# Side-chain swaps in a minibinder for a CHK kinase-like protein

The target, a CHK kinase-like domain-containing protein from Dacinae (possibly a single domain of it): MKTEHFEEGLQKDKLGEMAIFETEVRMYTIVLPMIKAKLREFGDQTVLAPKIFHSSLEMPRNIVFEDLVTEGYSIISERPGSLEEIKLALKKLAKIHAISYQMAQMGNKDVTTFKKNYVNTLNLDDFIVLRDGVKLMKKVISDQPDLQKYLPHFESVEKFLFPKVLDLLNAAKNGKRSGVQVLNHGDFHMKNLMVKYVDNELKELMLLDYQTCFFGSPAIDLHYAFAMMYSPSMRLDKMDELLYYYTKNFQDTLHTVQYKGHIPTITEIREEVCT

The starting 94-residue minibinder: MSEEKKELAKEVTDRVVDFLRNKKGIEVTESDINEYRTEASFAAYYAGDNDEDLLKMVDLYLEELGKQDYSPSITKQLAKFGLTLLAFIFAEAN

Co-folded model of the target and the binder:
């Protein structure tokens, strides 16, 4: 019954669109303003999101970013980030993670109710895409003698990256949470950044597209950055430096806002990423 | 990125778009094309000197995907994820 399968997929797509729409509205109208206000209370003027020009209660809404282009921002969608771009992106991510960590530790439900999806049945599509994409690619490589040289590299990706991501997703879905919990961007990729250069100097970086945010381990955003933002040389030479940089900014942000509870250590953050 | 890698990324993008439109009858928007171009650009960047292998893997992956009977939404996601996987594989290899 091909039509039944097709109709079920269309219904699921509509539910996913509603969840993405609700997530984006909550982020831009509630959570990002709260994080901004907390940082500004202590003199931190970091810009975490563009201003909302319009918000719609219904329909697919259109968040206009033309102000960013007229302000001199441009998209970097065709290459990994430079070291400077990655550090600034990680610094901003660390501030979002740190303030959301504080908010959650203080019982703020505006942060902790961002489940990976409160429509958990939509995670089935993510699982299908991950499972079957891996299966299809493995078949391609395995069936072609001249592609066998890629099989060890595929198996490394298969064994290292996807089981960790699947474990984190399953833990979030089943309520089995990691020790450190933050509000993840959920799609932390160069395509969701804009940069502003003045006289060949990086002046500012803007994070965009807060539509897949969820509360959970920071490891998901960090692993996504490894895959979608780091150049090969940074993955070889800079992994520990960048993890430390992220962690230091996380800790410094909590110190700046005078958080008095437990501040995650580098060991705790490393365990989230590496275990 | 070099002009050769930009041309490779365009070729990969065009193959994905052609597959979706002409083999599967799926609507492809400008936004979709931009997303595929981004993933194709990363795959082309990481491929290094292995452009022909990238194109071969893209063609074979789309051929295998075309044999499947997924919804339009899942088919589009699988096409994009295939490019992401190729970027990961080449990044690991190089």
């Amino acid at each position: 019954m091909k039509t039944e399968h097709f109709e079920e997929g269309l219904q699921k797509d509509k539910l996913g669109e509603m969840a993405i729409f609700e997530t984006e509205v909550r982020m831009y109208t509630i959570v990002l303003p709260m994080i901004k206000a907390k940082l500004r209370e202590f003199g931190d003027q970091t810009v975490l999101a563009p201003k909302i020009f319009h918000s719609s209660l219904e329909m697919p809404r259109n968040i206009v970013f033309e102000d960013l282009v007229t302000e001199g921002y441009s998209i970097i969608s065709e290459r990994p980030g430079s070291l400077e771009e990655i550090k600034l992106a990680l610094k901003k991510l660390a501030k979002i993670h740190a303030i959301s960590y504080q908010m959650a530790q203080m019982g703020n439900k505006d942060v902790t109710t961002f489940k990976k999806n409160y429509v958990n049945t939509l995670n089935l599509d993510d699982f299908i895409v991950l499972r079957d994409g891996v299966k299809l690619m493995k078949k391609v490589i395995s069936d072609q003698p001249d592609l066998q040289k890629y099989l060890p590299h595929f198996e490394s990706v298969e064994k290292f990256l996807f089981p960790k991501v699947l474990d984190l997703l399953n833990a979030a879905k089943n309520g089995k949470r990691s020790g450190v919990q933050v509000l993840n961007h959920g799609d932390f990729h160069m395509k969701n950044l804009m940069v502003k250069y003045v006289d060949n100097e990086l002046k500012e970086l803007m994070l965009l597209d807060y539509q897949t945010c969820f509360f959970g381990s920071p490891a998901i955003d960090l692993h996504y950055a490894f895959a979608m933002m780091y150049s090969p040389s940074m993955r070889l030479d800079k992994m520990d430096e960048l993890l430390y940089y992220y962690t230091k900014n996380f800790q410094d942000t909590l110190h700046t806002v005078q958080y008095k509870g437990h501040i995650p250590t580098i060991t705790e953050i490393r365990e989230e990423v590496c275990t | 990125m070099s002009e050769e890698k930009k041309e490779l990324a365009k070729e990969v993008t065009d193959r994905v778009v052609d597959f979706l439109r002409n083999k599967k009858g799926i609507e492809v928007t400008e936004s979709d094309i931009n997303e595929y171009r981004t993933e194709a650009s990363f795959a082309a960047y990481y491929a290094g000197d292995n452009d022909e292998d990238l194109l071969k893997m893209v063609d074979l992956y789309l051929e295998e995907l075309g044999k499947q009977d997924y919804s339009p939404s899942i088919t589009k996601q699988l096409a994009k994820f295939g490019l992401t996987l190729l970027a990961f594989i080449f990044a690991e290899a190089n």

The binder's second, third and fourth helices meet a largely helical target surface that includes Val129, Leu136, Met137, Tyr150 and His153, along with loop residues such as Arg79 and Met190. All structures and outcomes here are computer predictions, untested by experiment. Each variant is made from, and compared with, the best design so far, called the incumbent.

## Ser31Glu, Phe42Asn and Phe88Met

What happens when the binder takes these three swaps together?

The variant is predicted to bind more tightly and becomes the incumbent. In helix 2, Phe42 lay against the target's Arg79, His189, Met190 and Met228, whereas Asn42 only grazes Arg79 and Pro80. In helix 4, Met88 keeps the old ring's contacts with target Val157, Leu161 and Ala227 but loses Phe162 and Met228. Position 31 has no steady partner either way. Shedding rigid rings may let the helices settle better, but no single swap can be credited.

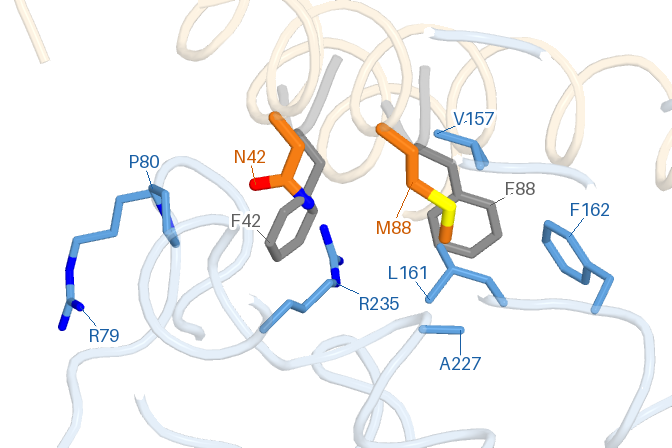
Phe88Met and Phe42Asn near target Arg79, Pro80, Val157, Leu161 and Ala227, with old side chains gray, new ones orange and target residues blue. These views use one predicted model apiece and draw its polar contacts as dashes; the text follows the consensus of the predictions, so the two can differ.

## Ser41Asp, Gln68Trp and Leu85Val

How does the new incumbent respond to this trio?

Predicted affinity stays about level, so none is kept. In helix 2, Asp41 loses serine's contact with target Glu78, plausibly because the two acids repel. Trp68, in a loop, leaves target Leu136 for Met1 and Lys2. In helix 4, Val85 still touches target Met137 and trades Phe162 for Phe154. Gains and losses could be cancelling.

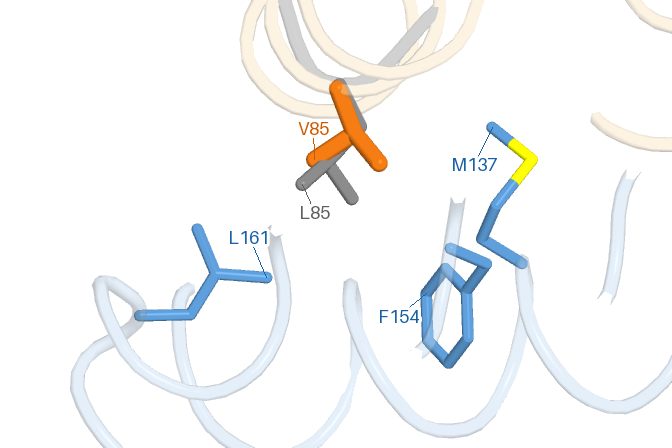
Leu85Val with target Met137, Phe154 and Leu161.

## Gln68Leu

What does leucine alone do at this loop position?

It leaves predicted affinity essentially unchanged and is dropped. Both side chains rest against target Leu136. Leucine is the more natural hydrophobic partner, but this contact seems to count for little.

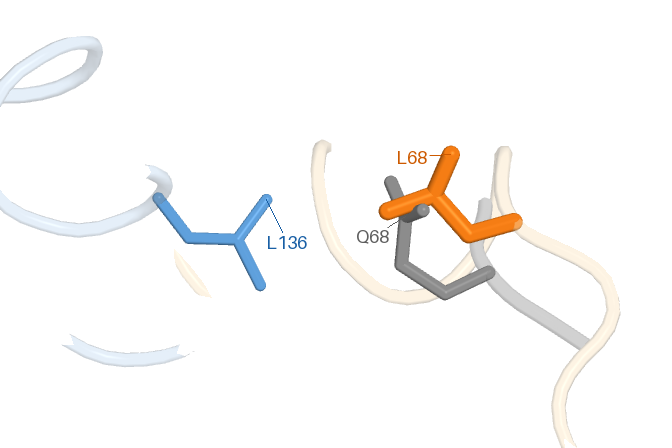
Gln68Leu beside target Leu136.

## Glu64Ser

What follows from shortening this acid in helix 3?

The variant is predicted to bind about as well, and the incumbent stands. Glu64 lies against target Lys139, while Ser64 merely brushes Leu136. Despite their opposite charges, Glu64 and Lys139 show no salt bridge, which may explain why separating them costs little.

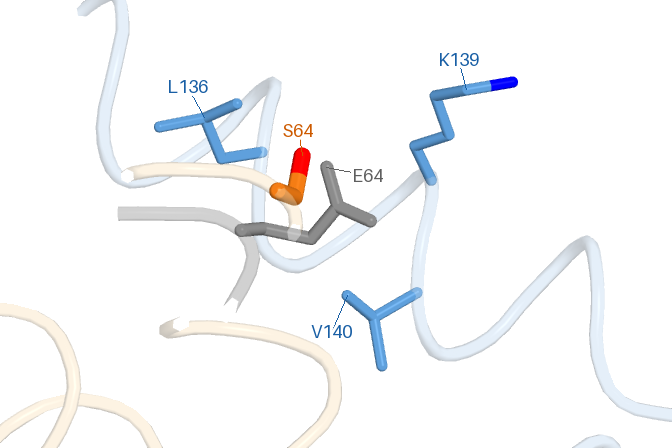
Glu64Ser with target Leu136, Lys139 and Val140.

## Ile74Pro

How does proline fare near the start of helix 4?

Predicted affinity holds steady, so Ile74 stays. Its contacts with target Asp125 and Ile128 give way to a faint one with Val129. Proline is often tolerated in a helix's first turn, and the lost contacts appear dispensable.

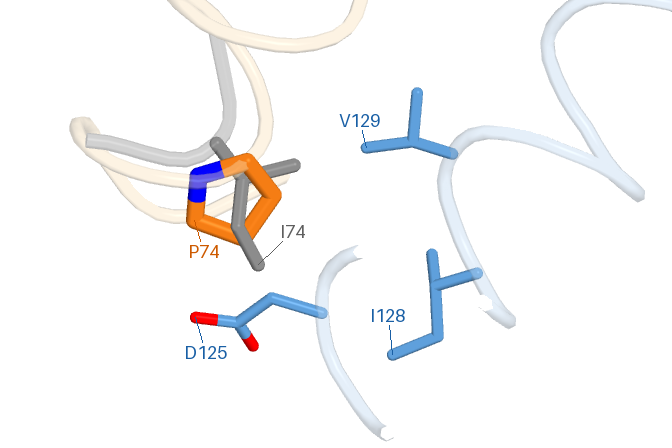
Ile74Pro with target Asp125, Ile128 and Val129.

## Glu92Met

What does methionine do near the other end of helix 4?

Predicted affinity increases, and this variant becomes the incumbent. Glu92 touched target His153 and hydrogen-bonded to Ser156. Met92 gives up Ser156, keeps His153 and reaches Ala227 and Arg235, with a backbone hydrogen bond to the latter. A flexible, nonpolar chain probably fits here without the cost of burying a charge. Farther away, binder Tyr45 gains a hydrogen bond to the backbone of target Ile76, so a shift in pose may contribute.

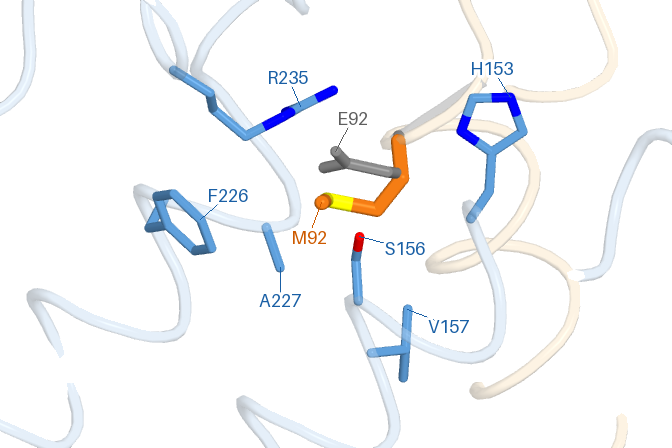
Glu92Met with target His153, Ser156, Ala227 and Arg235.

## Leu65Gly, Leu78Arg and Leu85Trp

What comes of replacing three binder leucines at once?

There is little change in predicted affinity, and the leucines stay. In helix 3, Gly65 all but loses target Leu136. In helix 4, Arg78 keeps target Val129 but loses Asp132, despite its complementary charge, and Trp85 moves from Met137 to Leu130 and Val134. Binder Lys56 also gains a hydrogen bond to target Gln144. These new contacts may offset the losses.

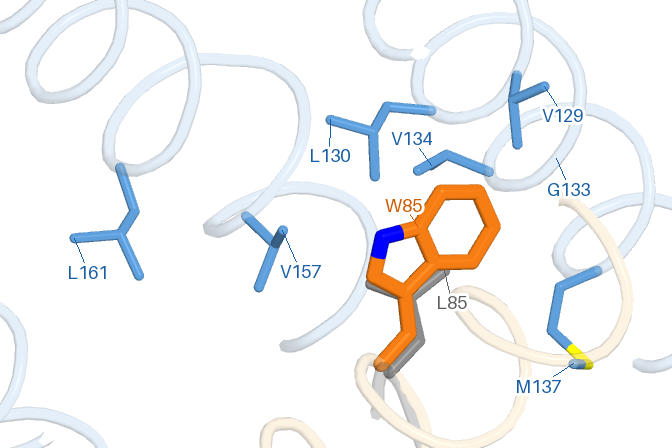
Leu85Trp with target Leu130, Val134 and Met137.

## Leu86Arg

What is the effect of arginine at this helix 4 position?

The variant is predicted to bind more weakly and is set aside. Arg86 touches target Met137 just as Leu86 did, so the likely problem is chemical: a charged group is costly to shield from water beside a nonpolar partner. Binder Tyr45 and Tyr46 also lose contact with target Arg79.

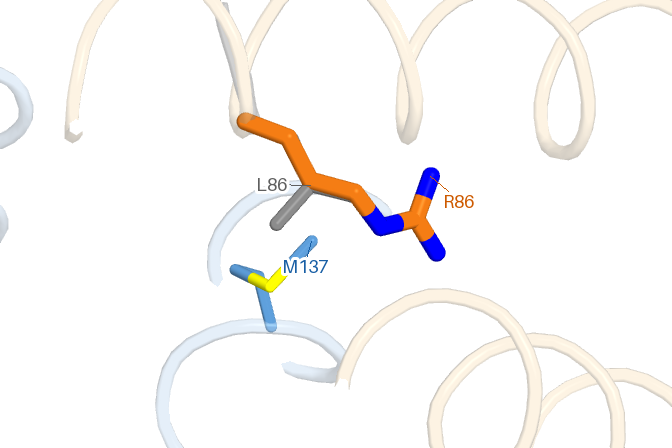
Leu86Arg beside target Met137.

## Asn42His

What happens when position 42 carries a ring again?

Predicted affinity decreases, so Asn42 remains. Asparagine now only skims target His189 and Lys191, while histidine touches Met190 and hydrogen-bonds to the backbone of Ser77. However, binder Tyr45 loses its hydrogen bond to target Ile76 and its contact with Arg79. A ring here may displace more useful interactions, which would also fit the earlier gain when Phe42 was among the residues replaced.

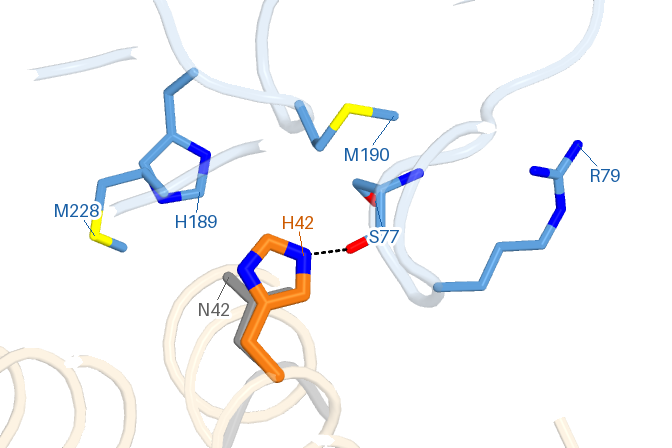
Asn42His with target Ser77, Arg79, His189 and Met190.

## Glu31Pro

What does exchanging this helix 2 acid for proline do?

Predicted binding is much the same, and Glu31 is retained. In the incumbent it sits against target Glu17, a like charge, while Pro31 has no lasting contact. Any repulsion may be minor, or its relief may be offset by proline's strain on the helix.

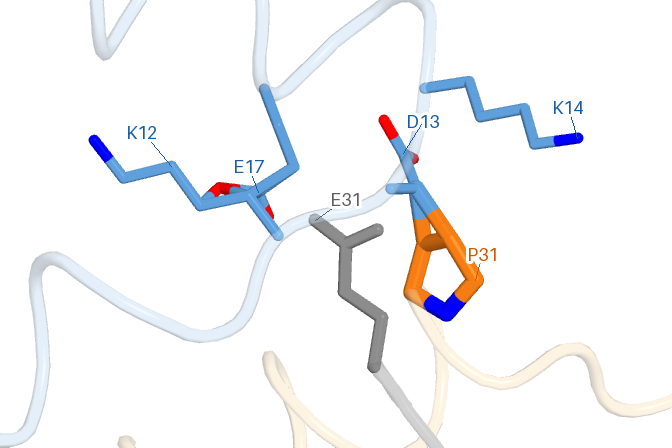
Glu31Pro near target Lys14 and Glu17.

## Ile89Leu

How does a change of branching play out in helix 4?

It makes no appreciable difference to predicted affinity, so Ile89 stays. Both residues touch target Tyr150 and Phe154, and leucine exchanges Met137 for His153. This largely hydrophobic patch seems to accept either shape.

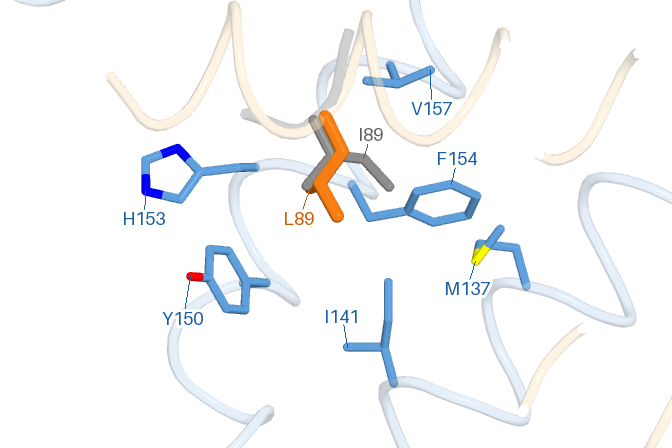
Ile89Leu with target Met137, Tyr150, His153 and Phe154.

## Ala91His

What does histidine do in place of this helix 4 alanine?

Predicted affinity falls, and the swap is discarded. Ala91 nestles against target Met228, and its backbone hydrogen-bonds to Arg79. His91 has neither interaction and scarcely reaches Pro232, while binder Tyr45 loses its bond to target Ile76. The ring is probably too large for the space and shifts the binder.

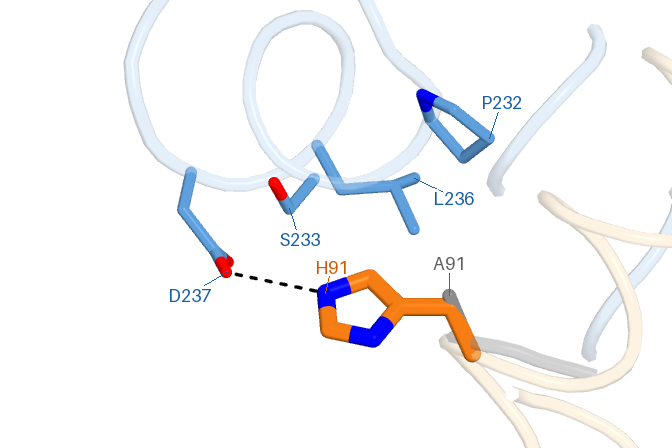
Ala91His with target Pro232, Ser233, Leu236 and Asp237.

## Ala93Met

And what about methionine at position 93?

This variant is predicted to bind more weakly, so alanine stays. Met93 meets the same target residues, Tyr150 and His153, while binder Ala91 loses its bond to target Arg79 and binder Met57 parts from target Ile141. The extra bulk may nudge the helix end out of place.

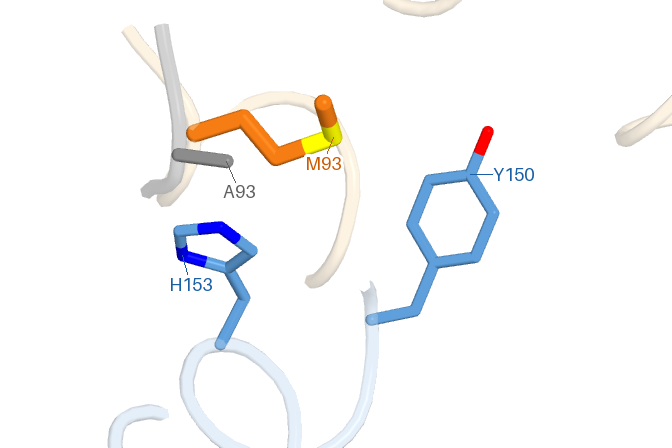
Ala93Met beside target Tyr150 and His153.

## Asp53Glu

What results from lengthening this acid in helix 3?

Predicted affinity is about the same, and the incumbent is unchanged. Glu53 preserves the salt bridge to target Lys149 and the hydrogen bond to Tyr150. It escapes the like charge of Asp146 but loses contact with Leu147, and binder Asn50 loses its own bond to Tyr150. These effects may balance.

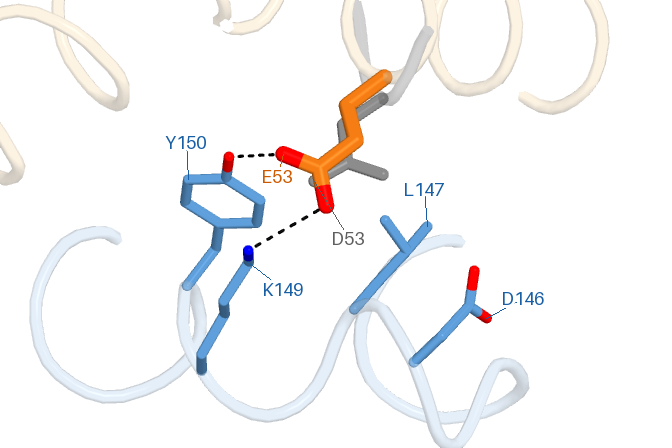
Asp53Glu with target Asp146, Leu147, Lys149 and Tyr150.

## The resulting design

The best design carries Ser31Glu, Phe42Asn, Phe88Met and Glu92Met. It is predicted to bind far more tightly than the start, with a confidently modelled interface.

Its sequence: MSEEKKELAKEVTDRVVDFLRNKKGIEVTEEDINEYRTEASNAAYYAGDNDEDLLKMVDLYLEELGKQDYSPSITKQLAKFGLTLLAMIFAMAN

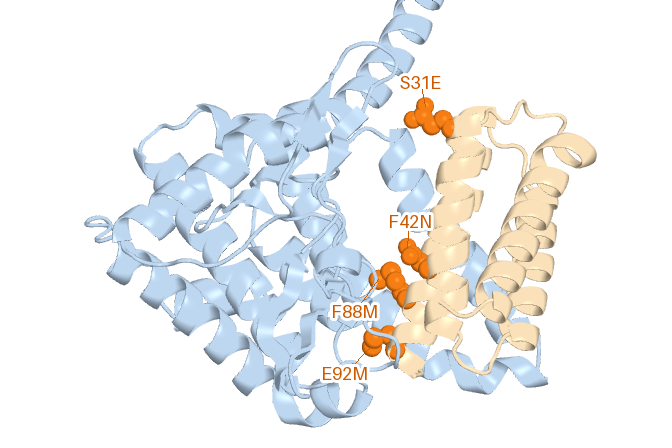
The final complex, with the target pale blue, the binder pale orange and side chains that differ from the start as orange spheres.

## What does this target want from a binder?

The predictions favor a nonpolar face on helix 4. Binder Phe81, Leu85, Leu86, Met88 and Ile89 cover a patch that includes target Val129, Val134, Met137, Phe154 and Val157, although Phe81 was never varied. Methionine is favored over glutamate at binder position 92, the only gain traced to a single swap, and it is flanked by small alanines at 91 and 93.

Polar interactions border this face. An acid of either length at binder position 53 pairs with target Lys149 and Tyr150. Binder Tyr45 and Tyr46, also never varied, hydrogen-bond to the target's loops, and all four variants with lower predicted affinity lose a contact with target Arg79.

The predictions argue against a positive charge at binder position 86, added bulk at 91 or 93, and histidine at 42. Positions 31, 64, 68 and 74 tolerate the single swaps tried, without any predicted gain.